Shaping an antibody to the ribosomal protein mL53

One glutamine stands out on a helix of our target, the large ribosomal subunit protein mL53 from Dictyosteliales, with both chains of the starting antibody Fv gathered around it. The site extends along that helix to a neighbouring loop and to the target's N-terminus.

Target sequence, possibly a single domain: MSVNILATLQSLTFRFCTLGTNTKSLRSVIPLATNKRVVDNAPQCQVKYEFLQDPKEEPIIIVKYSDGQEQSIKTKNLHLDGIVDIIQSTKQAIRVEEIKKMHSPETTLQEILQPVTKKKDTGAKANKK

Starting Fv: VH: DVQLKQSGPGLVQPSQSLSITCTVSGFSLSSYSVHWVRQSPGKGLEWLGVINPLELKLYNAAFISRLTISKDNSKSQVFFKMNSLQANDTGIYYCGRGVLGLSIEYWGQGTSVTVSS VL: DIQMTQTTSSLSASLGDRVTISCRASQDIDDELNWYQQKPDGTVKLLIYYTSYLASGVPSRFSGSGSGTDYSLTISNLEQEDIATYFCQQTYNLPFTFGGGTKLEIK

Predicted structure:
Amino acid sequence: MSVNILATLQSLTFRFCTLGTNTKSLRSVIPLATNKRVVDNAPQCQVKYEFLQDPKEEPIIIVKYSDGQEQSIKTKNLHLDGIVDIIQSTKQAIRVEEIKKMHSPETTLQEILQPVTKKKDTGAKANKK
Amino acid sequence: DVQLKQSGPGLVQPSQSLSITCTVSGFSLSSYSVHWVRQSPGKGLEWLGVINPLELKLYNAAFISRLTISKDNSKSQVFFKMNSLQANDTGIYYCGRGVLGLSIEYWGQGTSVTVSS
Amino acid sequence: DIQMTQTTSSLSASLGDRVTISCRASQDIDDELNWYQQKPDGTVKLLIYYTSYLASGVPSRFSGSGSGTDYSLTISNLEQEDIATYFCQQTYNLPFTFGGGTKLEIK
Repeated sequence: MSVNILATLQSLTFRFCTLGTNTKSLRSVIPLATNKRVVDNAPQCQVKYEFLQDPKEEPIIIVKYSDGQEQSIKTKNLHLDGIVDIIQSTKQAIRVEEIKKMHSPETTLQEILQPVTKKKDTGAKANKK
Repeated sequence: DVQLKQSGPGLVQPSQSLSITCTVSGFSLSSYSVHWVRQSPGKGLEWLGVINPLELKLYNAAFISRLTISKDNSKSQVFFKMNSLQANDTGIYYCGRGVLGLSIEYWGQGTSVTVSS
Repeated sequence: DIQMTQTTSSLSASLGDRVTISCRASQDIDDELNWYQQKPDGTVKLLIYYTSYLASGVPSRFSGSGSGTDYSLTISNLEQEDIATYFCQQTYNLPFTFGGGTKLEIK
């Protein structure tokens, strides 16, 4: 497995009970986060484990992104692909907001007067990041 | 078996809206992302957007002002709506199921869209 | 936007040949590169994700390699069913852009 899941993350925490029966999806992510090439290419990312005592507690992946946002991903009803897609798409949303800040310090008065009225089809549904 | 079946009109007048429904089977929309891509003679393949399992939506900035992606998990349907179509929006529109690295593993059959004057 | 360039737009080869299709990105994309096959009837499938990993059900005669800005798809032992157009795609930054495609024909 070589998807670079740790890239740009501040931390990735696996919180689960080792005796839990619904931990298969969470456990499938661990090899992606512990692969030597992935770890070596993301030395700033902390990979953490929080072991729960109650096997009935939901397994959760806690992601801290580059901008400090935290996301708790309940994994029992997800597949590996979905978990990776959630993380990677959230990174992309954060990247979009960073690019907007870099390209908008000189927003003109005309643009300021119009921003709300130009967001008809995408404002609520675009999931601003 | 994983399938994505697309419906929607094939002929659209300029400035009108395009709506495509992607009905999926063999997987849950709560577990997988769905992407939209179009193919046109002048611009080739263009990625348009994605909706992830938690309903986070990412759009190609060139389309964000006129494109809306949504879904209904209980109906296994993903909805694509694009407003203000022009002649250069003519092409084949695809939905597809996301996989590791935001790649598109299974593609729908495509919806051929012609914008005529 | 990251530009993806496939300089060879069409390619002819014989059955059994080894074929290599190139893709170049306008910037480093950290191996976030996919390959797709589009058959003449328009059907599309994923061949390779993250530079070198085969998608489910893809024959082992397909392989991918590269890093940084330069990537390639190799088809060993070309078969009749490999007649298709091949596209690369980067997923490093939005929008997730595609190459222009390489049409493969059998002599």

Numbering is sequential along each chain, and the glutamine is target Q92. All structures and effects here come from computation, not experiment. Each mutant is compared with the parent sequence, the best design up to that point.

What happens with heavy-chain P53Q and light-chain Y92P? The proline in CDR-H2 rests on target I86, while the tyrosine in CDR-L3 hydrogen-bonds through its backbone to target Q92. Predicted binding is far weaker, and no reliable pose emerges. Removing one proline and adding another may distort both loops.

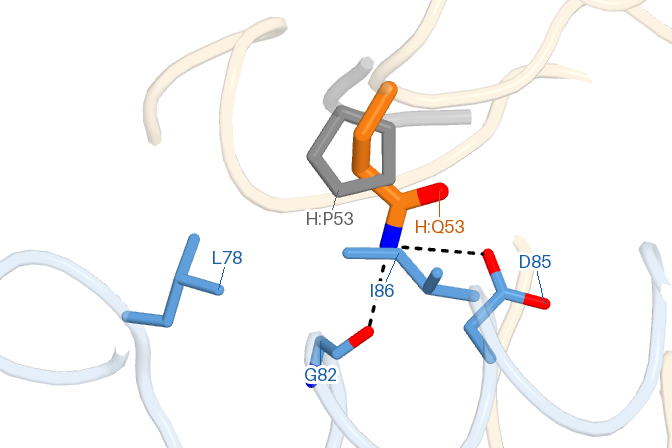
Heavy-chain P53Q near target G82 and I86, with the old side chain gray, the new one orange and target residues blue. Throughout, dashed lines are the polar contacts of just the one model drawn; the text follows the consensus of the predictions, so the two can differ.

How do heavy-chain L56K and L102V fare? L56 lies against target S89, T90 and A93, and L102 against target D85 and Q88. This mutant is a much poorer predicted binder and cannot be placed with confidence. Lysine brings charge to a largely uncharged patch and valine shortens the reach of CDR-H3, so either could be responsible.

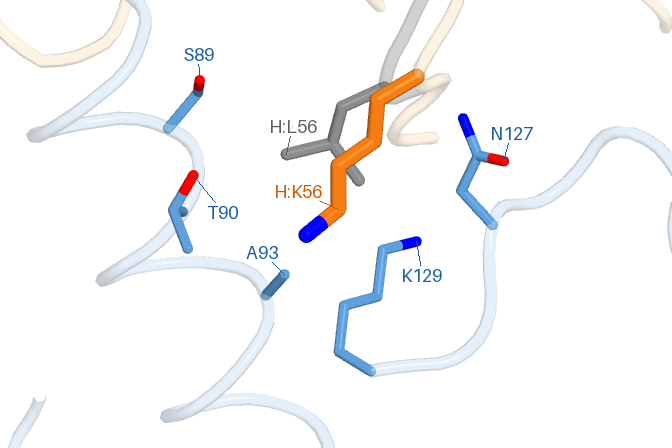
Heavy-chain L56K, laid onto the earlier pose, near target S89, T90 and A93.

What about heavy-chain L102F with light-chain D31Y and Y92L? L102 contacts target D85 and Q88, D31 grazes target R37, and Y92 makes the backbone bond to target Q92. Predicted binding is stronger, and this becomes the parent sequence. In a shifted pose, F102 spans target Q88, S89 and Q92, L92 keeps the backbone bond, and Y31 still only grazes R37. The broad ring plausibly covers the helix better, though the three substitutions share the credit.

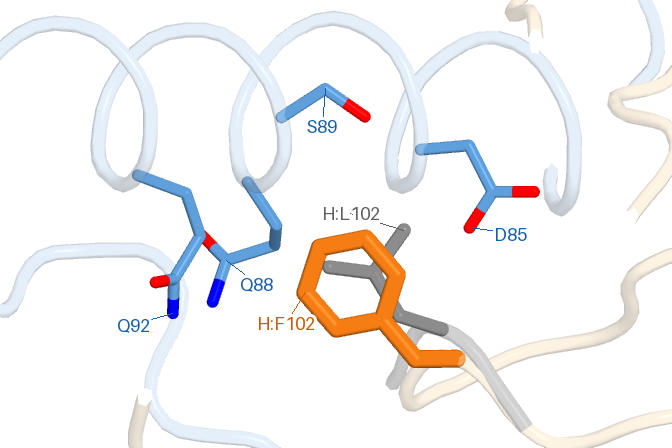
Heavy-chain L102F beside target D85, Q88, S89 and Q92.

Suppose we make heavy-chain V99T with light-chain L94G and F96Y? V99 hardly reaches target D81, while L94 and F96 both press on target Q92. The mutant is inferior by the score. The pose moves, T99 hydrogen-bonds to D81 and Y96 stays on Q92, but G94 nearly loses touch. The new bond may not repay the lost packing.

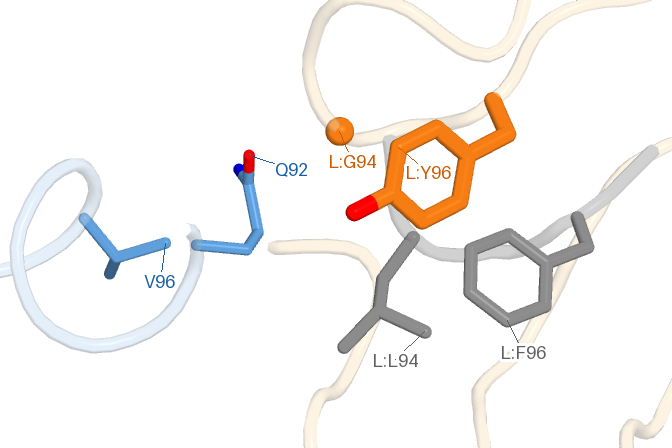
Light-chain L94G and F96Y near target Q92 and V96.

Where do heavy-chain S31Q and V99K take us? S31, in CDR-H1, hydrogen-bonds to the backbone of target N77, and V99 skims target D81. The pair is expected to enhance affinity and is carried forward. Q31 keeps the bond and adds packing against N77. K99 makes only glancing contact with target D81 and D85, although its positive charge may suit these acids.

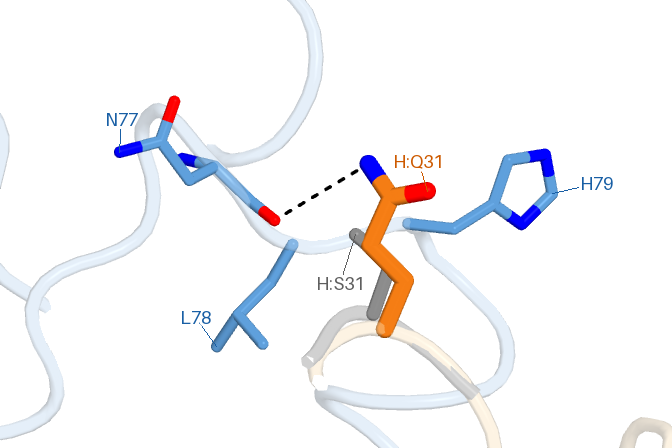
Heavy-chain S31Q beside target N77, L78 and H79.

What follows from heavy-chain E105G and light-chain Y53N? E105 has no lasting contact, while Y53 lies on target M1 and bonds to its backbone. The result is a better predicted binder and the new parent sequence. N53 keeps the bond without the packing, and G105 remains out of contact. Light-chain D30 and Y50 gain hydrogen bonds to target N4, and heavy-chain Q31 gains a backbone bond to target G82. Perhaps the smaller asparagine lets the N-terminus settle, or losing glutamate helps near an acidic patch.

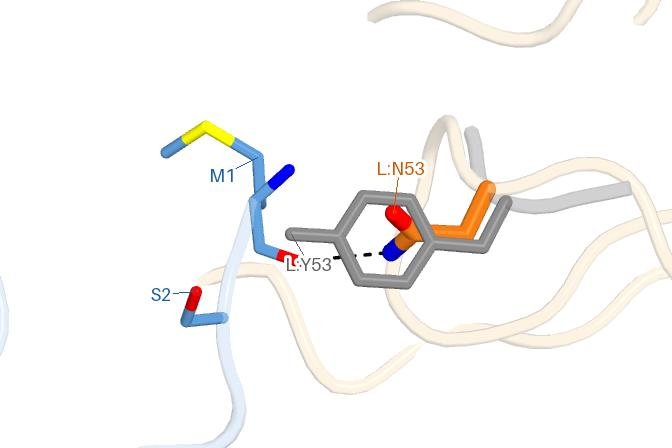
Light-chain Y53N beside target M1 and S2.

How would you rank heavy-chain S30N and G98R with light-chain D30N? S30 brushes target N77 and L78, G98 brushes target D85, and D30 bonds to target N4. This mutant is expected to be a weaker binder. R98 forms a salt bridge with D85 and bonds to the backbone of target D81, and heavy-chain N30 stays marginal. But light-chain N30 loses N4, heavy-chain Y32 loses target H79, and heavy-chain Q31 loses target G82. Fitting arginine into glycine's space may disturb CDR-H1.

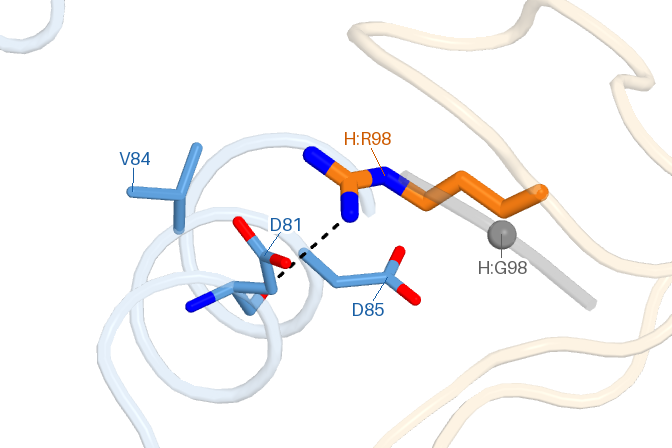
Heavy-chain G98R beside target D81, V84 and D85.

And heavy-chain L56H and L100N with light-chain F96T? L56 covers target S89 and A93, L100 covers target V3 and V84, and F96 meets target Q92. Together they are expected to reduce affinity. H56 only grazes target Q71, N100 trades its packing for a backbone bond to target D81, and T96 has no stable contact. Polar replacements seem to be poor compensation for these nonpolar side chains.

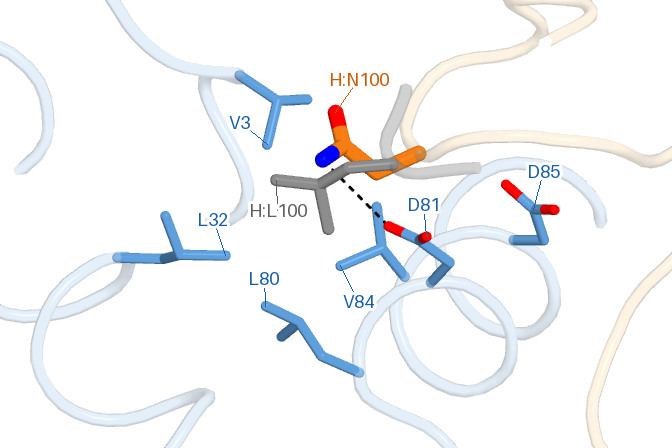
Heavy-chain L100N near target V3, D81 and V84.

What do heavy-chain S30T, Y32W and L58V do? S30 is at the fringe of target N77 and L78, Y32 bonds to target H79 and lies against it and D81, and L58 spans target S89, Q92 and A93. Predicted binding is about the same, so the parent sequence stays. T30 remains peripheral, W32 reproduces the tyrosine's contacts, and V58 lets go of Q92 only. Conservative replacements apparently preserve enough of the fit.

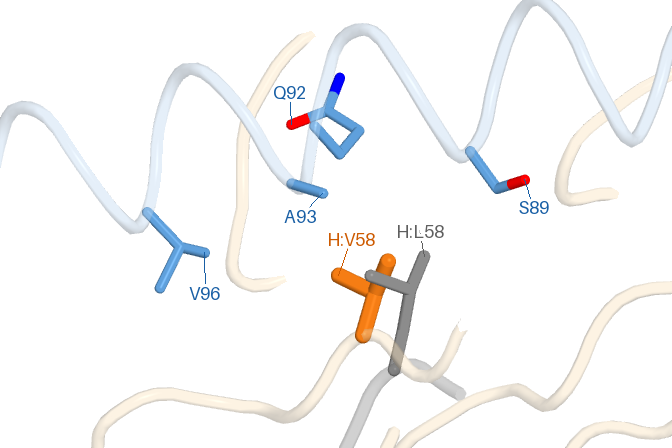
Heavy-chain L58V near target S89, Q92 and A93.

Now, what of heavy-chain Q31G and K99H? Q31 bonds to the backbones of target N77 and G82 and leans on L78, while K99 skims target D81 and D85. The score finds little to choose between mutant and parent, and we keep the parent. G31 retains only the G82 bond, which needs no side chain, and H99 bonds to D81. Gains may offset losses, but glutamine and lysine are evidently not the only workable pair.

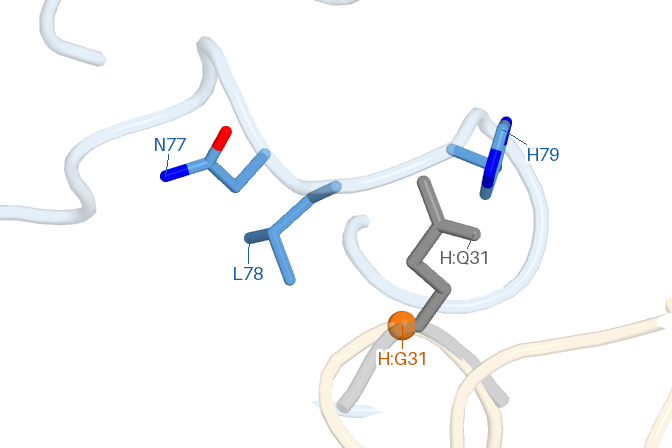
Heavy-chain Q31G beside target N77, L78 and H79.

How does the design respond to light-chain S52D and N93I? S52 bonds to the backbone of target M1, and N93 both bonds to and lies against target R95. Expected affinity is essentially unchanged, and neither substitution is adopted. D52 keeps the M1 bond, while I93 keeps only the packing on R95. That hydrogen bond may be worth little, since water can also satisfy an arginine.

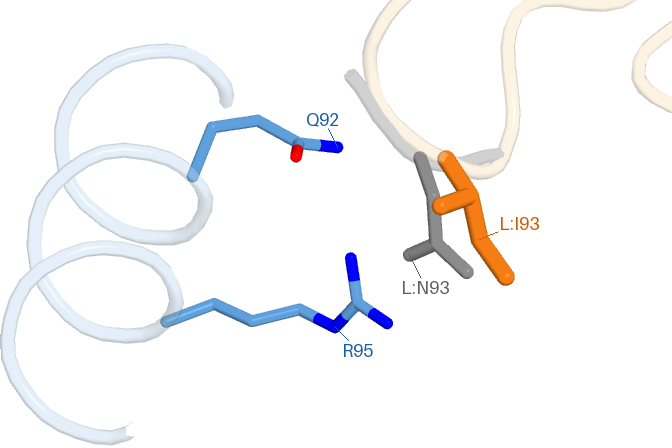
Light-chain N93I near target Q92 and R95.

What would you expect from heavy-chain P53F and L56I? P53 sits on target G82 and I86, and L56 on target S89 and A93. The mutant is far inferior by the score. F53 keeps proline's partners and adds target L78, but I56 loses steady contact, and CDR-H1 loses bonds to target G82 and H79. The bulky ring may displace its neighbours, or isoleucine's branching may fit poorly.

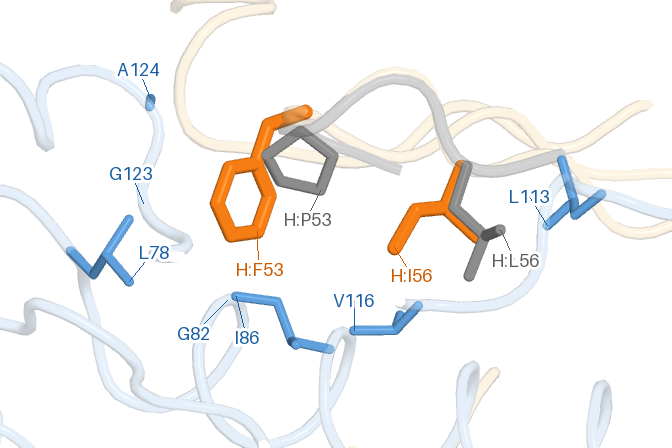
Heavy-chain P53F and L56I, with the old binder laid onto the new pose, and target L78, G82 and I86.

Where does heavy-chain S33A with light-chain F96R land? S33 touches and hydrogen-bonds to target D85, and F96 rests on target Q92. It is a poorer predicted binder. The pose shifts, A33 touches D85 without bonding, and R96 scarcely reaches Q92. Losing either the hydroxyl or the ring could explain this.

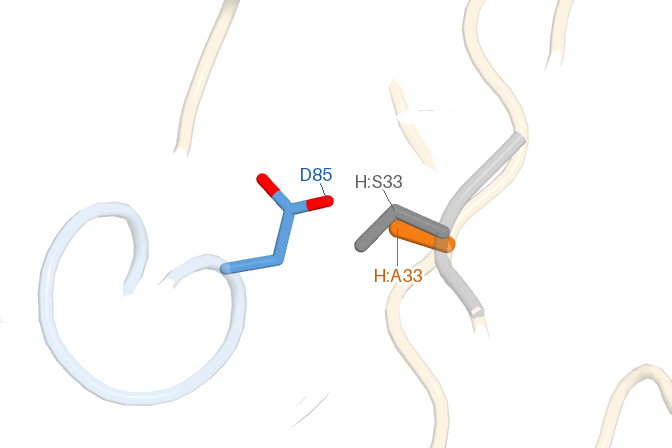
Heavy-chain S33A at target D85, with the old binder laid onto the new pose.

What if light-chain F96R is paired with light-chain Y31T? Y31 by now lies on target M1, and F96 on target Q92. Predicted binding is much weaker. T31 still touches M1 and R96 hydrogen-bonds to Q92, but heavy-chain Q31 and P53 lose target G82, and heavy-chain L58 loses Q92. Tyrosine, threonine and arginine at light-chain 96 all appear in weaker predicted binders, which suggests a preference for phenylalanine, though none is tested alone.

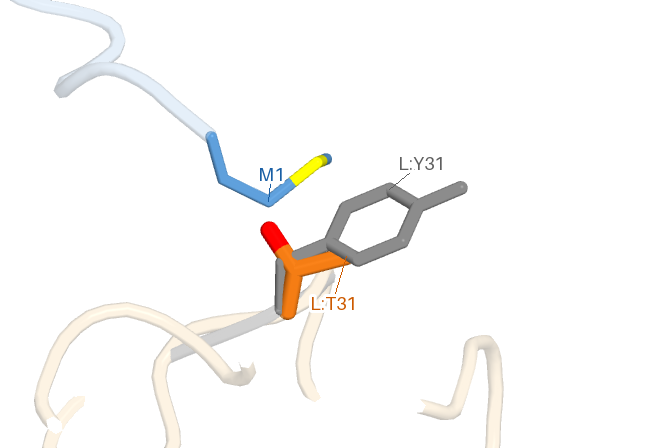
Light-chain Y31T at target M1, with the old binder laid onto the new pose.

How do heavy-chain Y32R and L58F compare with the parent? Y32 engages target H79 and D81, and L58 covers target S89, Q92 and A93. They are expected to reduce affinity sharply. R32 keeps H79 and forms a salt bridge with D81, while F58 loses Q92. Valine loses that contact too with no overall penalty, so likelier causes are crowding by F58 or the missing ring at 32.

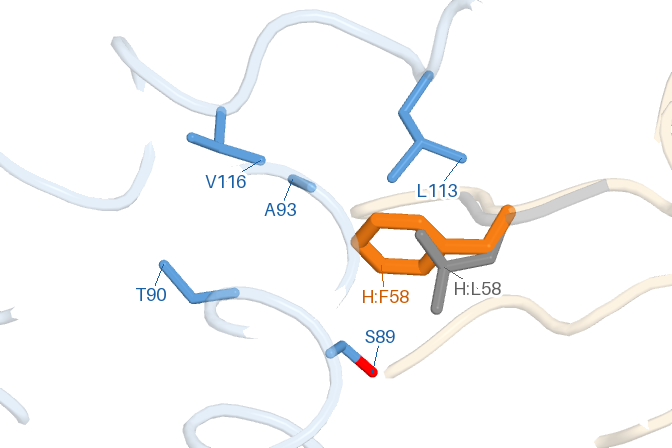
Heavy-chain L58F near target S89, T90 and A93, with the old binder laid onto the new pose.

The best design overall therefore carries heavy-chain S31Q, V99K, L102F and E105G with light-chain D31Y, Y53N and Y92L. It is a far better predicted binder than the start, with a confidently modelled interface.

Final Fv: VH: DVQLKQSGPGLVQPSQSLSITCTVSGFSLSQYSVHWVRQSPGKGLEWLGVINPLELKLYNAAFISRLTISKDNSKSQVFFKMNSLQANDTGIYYCGRGKLGFSIGYWGQGTSVTVSS VL: DIQMTQTTSSLSASLGDRVTISCRASQDIDYELNWYQQKPDGTVKLLIYYTSNLASGVPSRFSGSGSGTDYSLTISNLEQEDIATYFCQQTLNLPFTFGGGTKLEIK

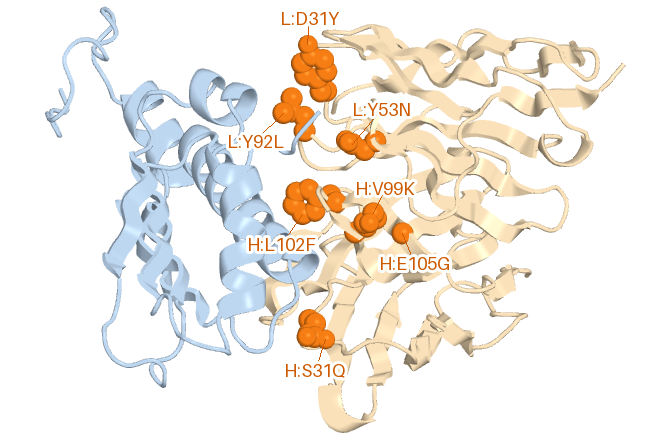
The final complex, with the target pale blue, the binder pale orange and the side chains that differ from the start as orange spheres.

So what does this target want? Since substitutions always come in groups, the preferences are inferences. Along the helix, the predictions favor nonpolar cover: heavy-chain P53 and L54 on target I86, heavy-chain L56 and a modest aliphatic residue at 58 on target S89 and A93, and heavy-chain L100 on target V3 and V84. Around target Q92, they favor heavy-chain F102 with light-chain L94 and F96, plus a backbone bond from light-chain 92.

At the polar edges, they favor an aromatic hydrogen-bonding residue at heavy-chain 32 for target H79, serine at heavy-chain 33 for target D85, and light-chain D30, Y50 and a small polar residue at 53 for the target's N-terminus. Heavy-chain 31 and 99 and light-chain 52 and 93 allow some variation. They disfavor prolines added to or removed from the contact loops, extra bulk in CDR-H2, and trading established packing for a new hydrogen bond or salt bridge.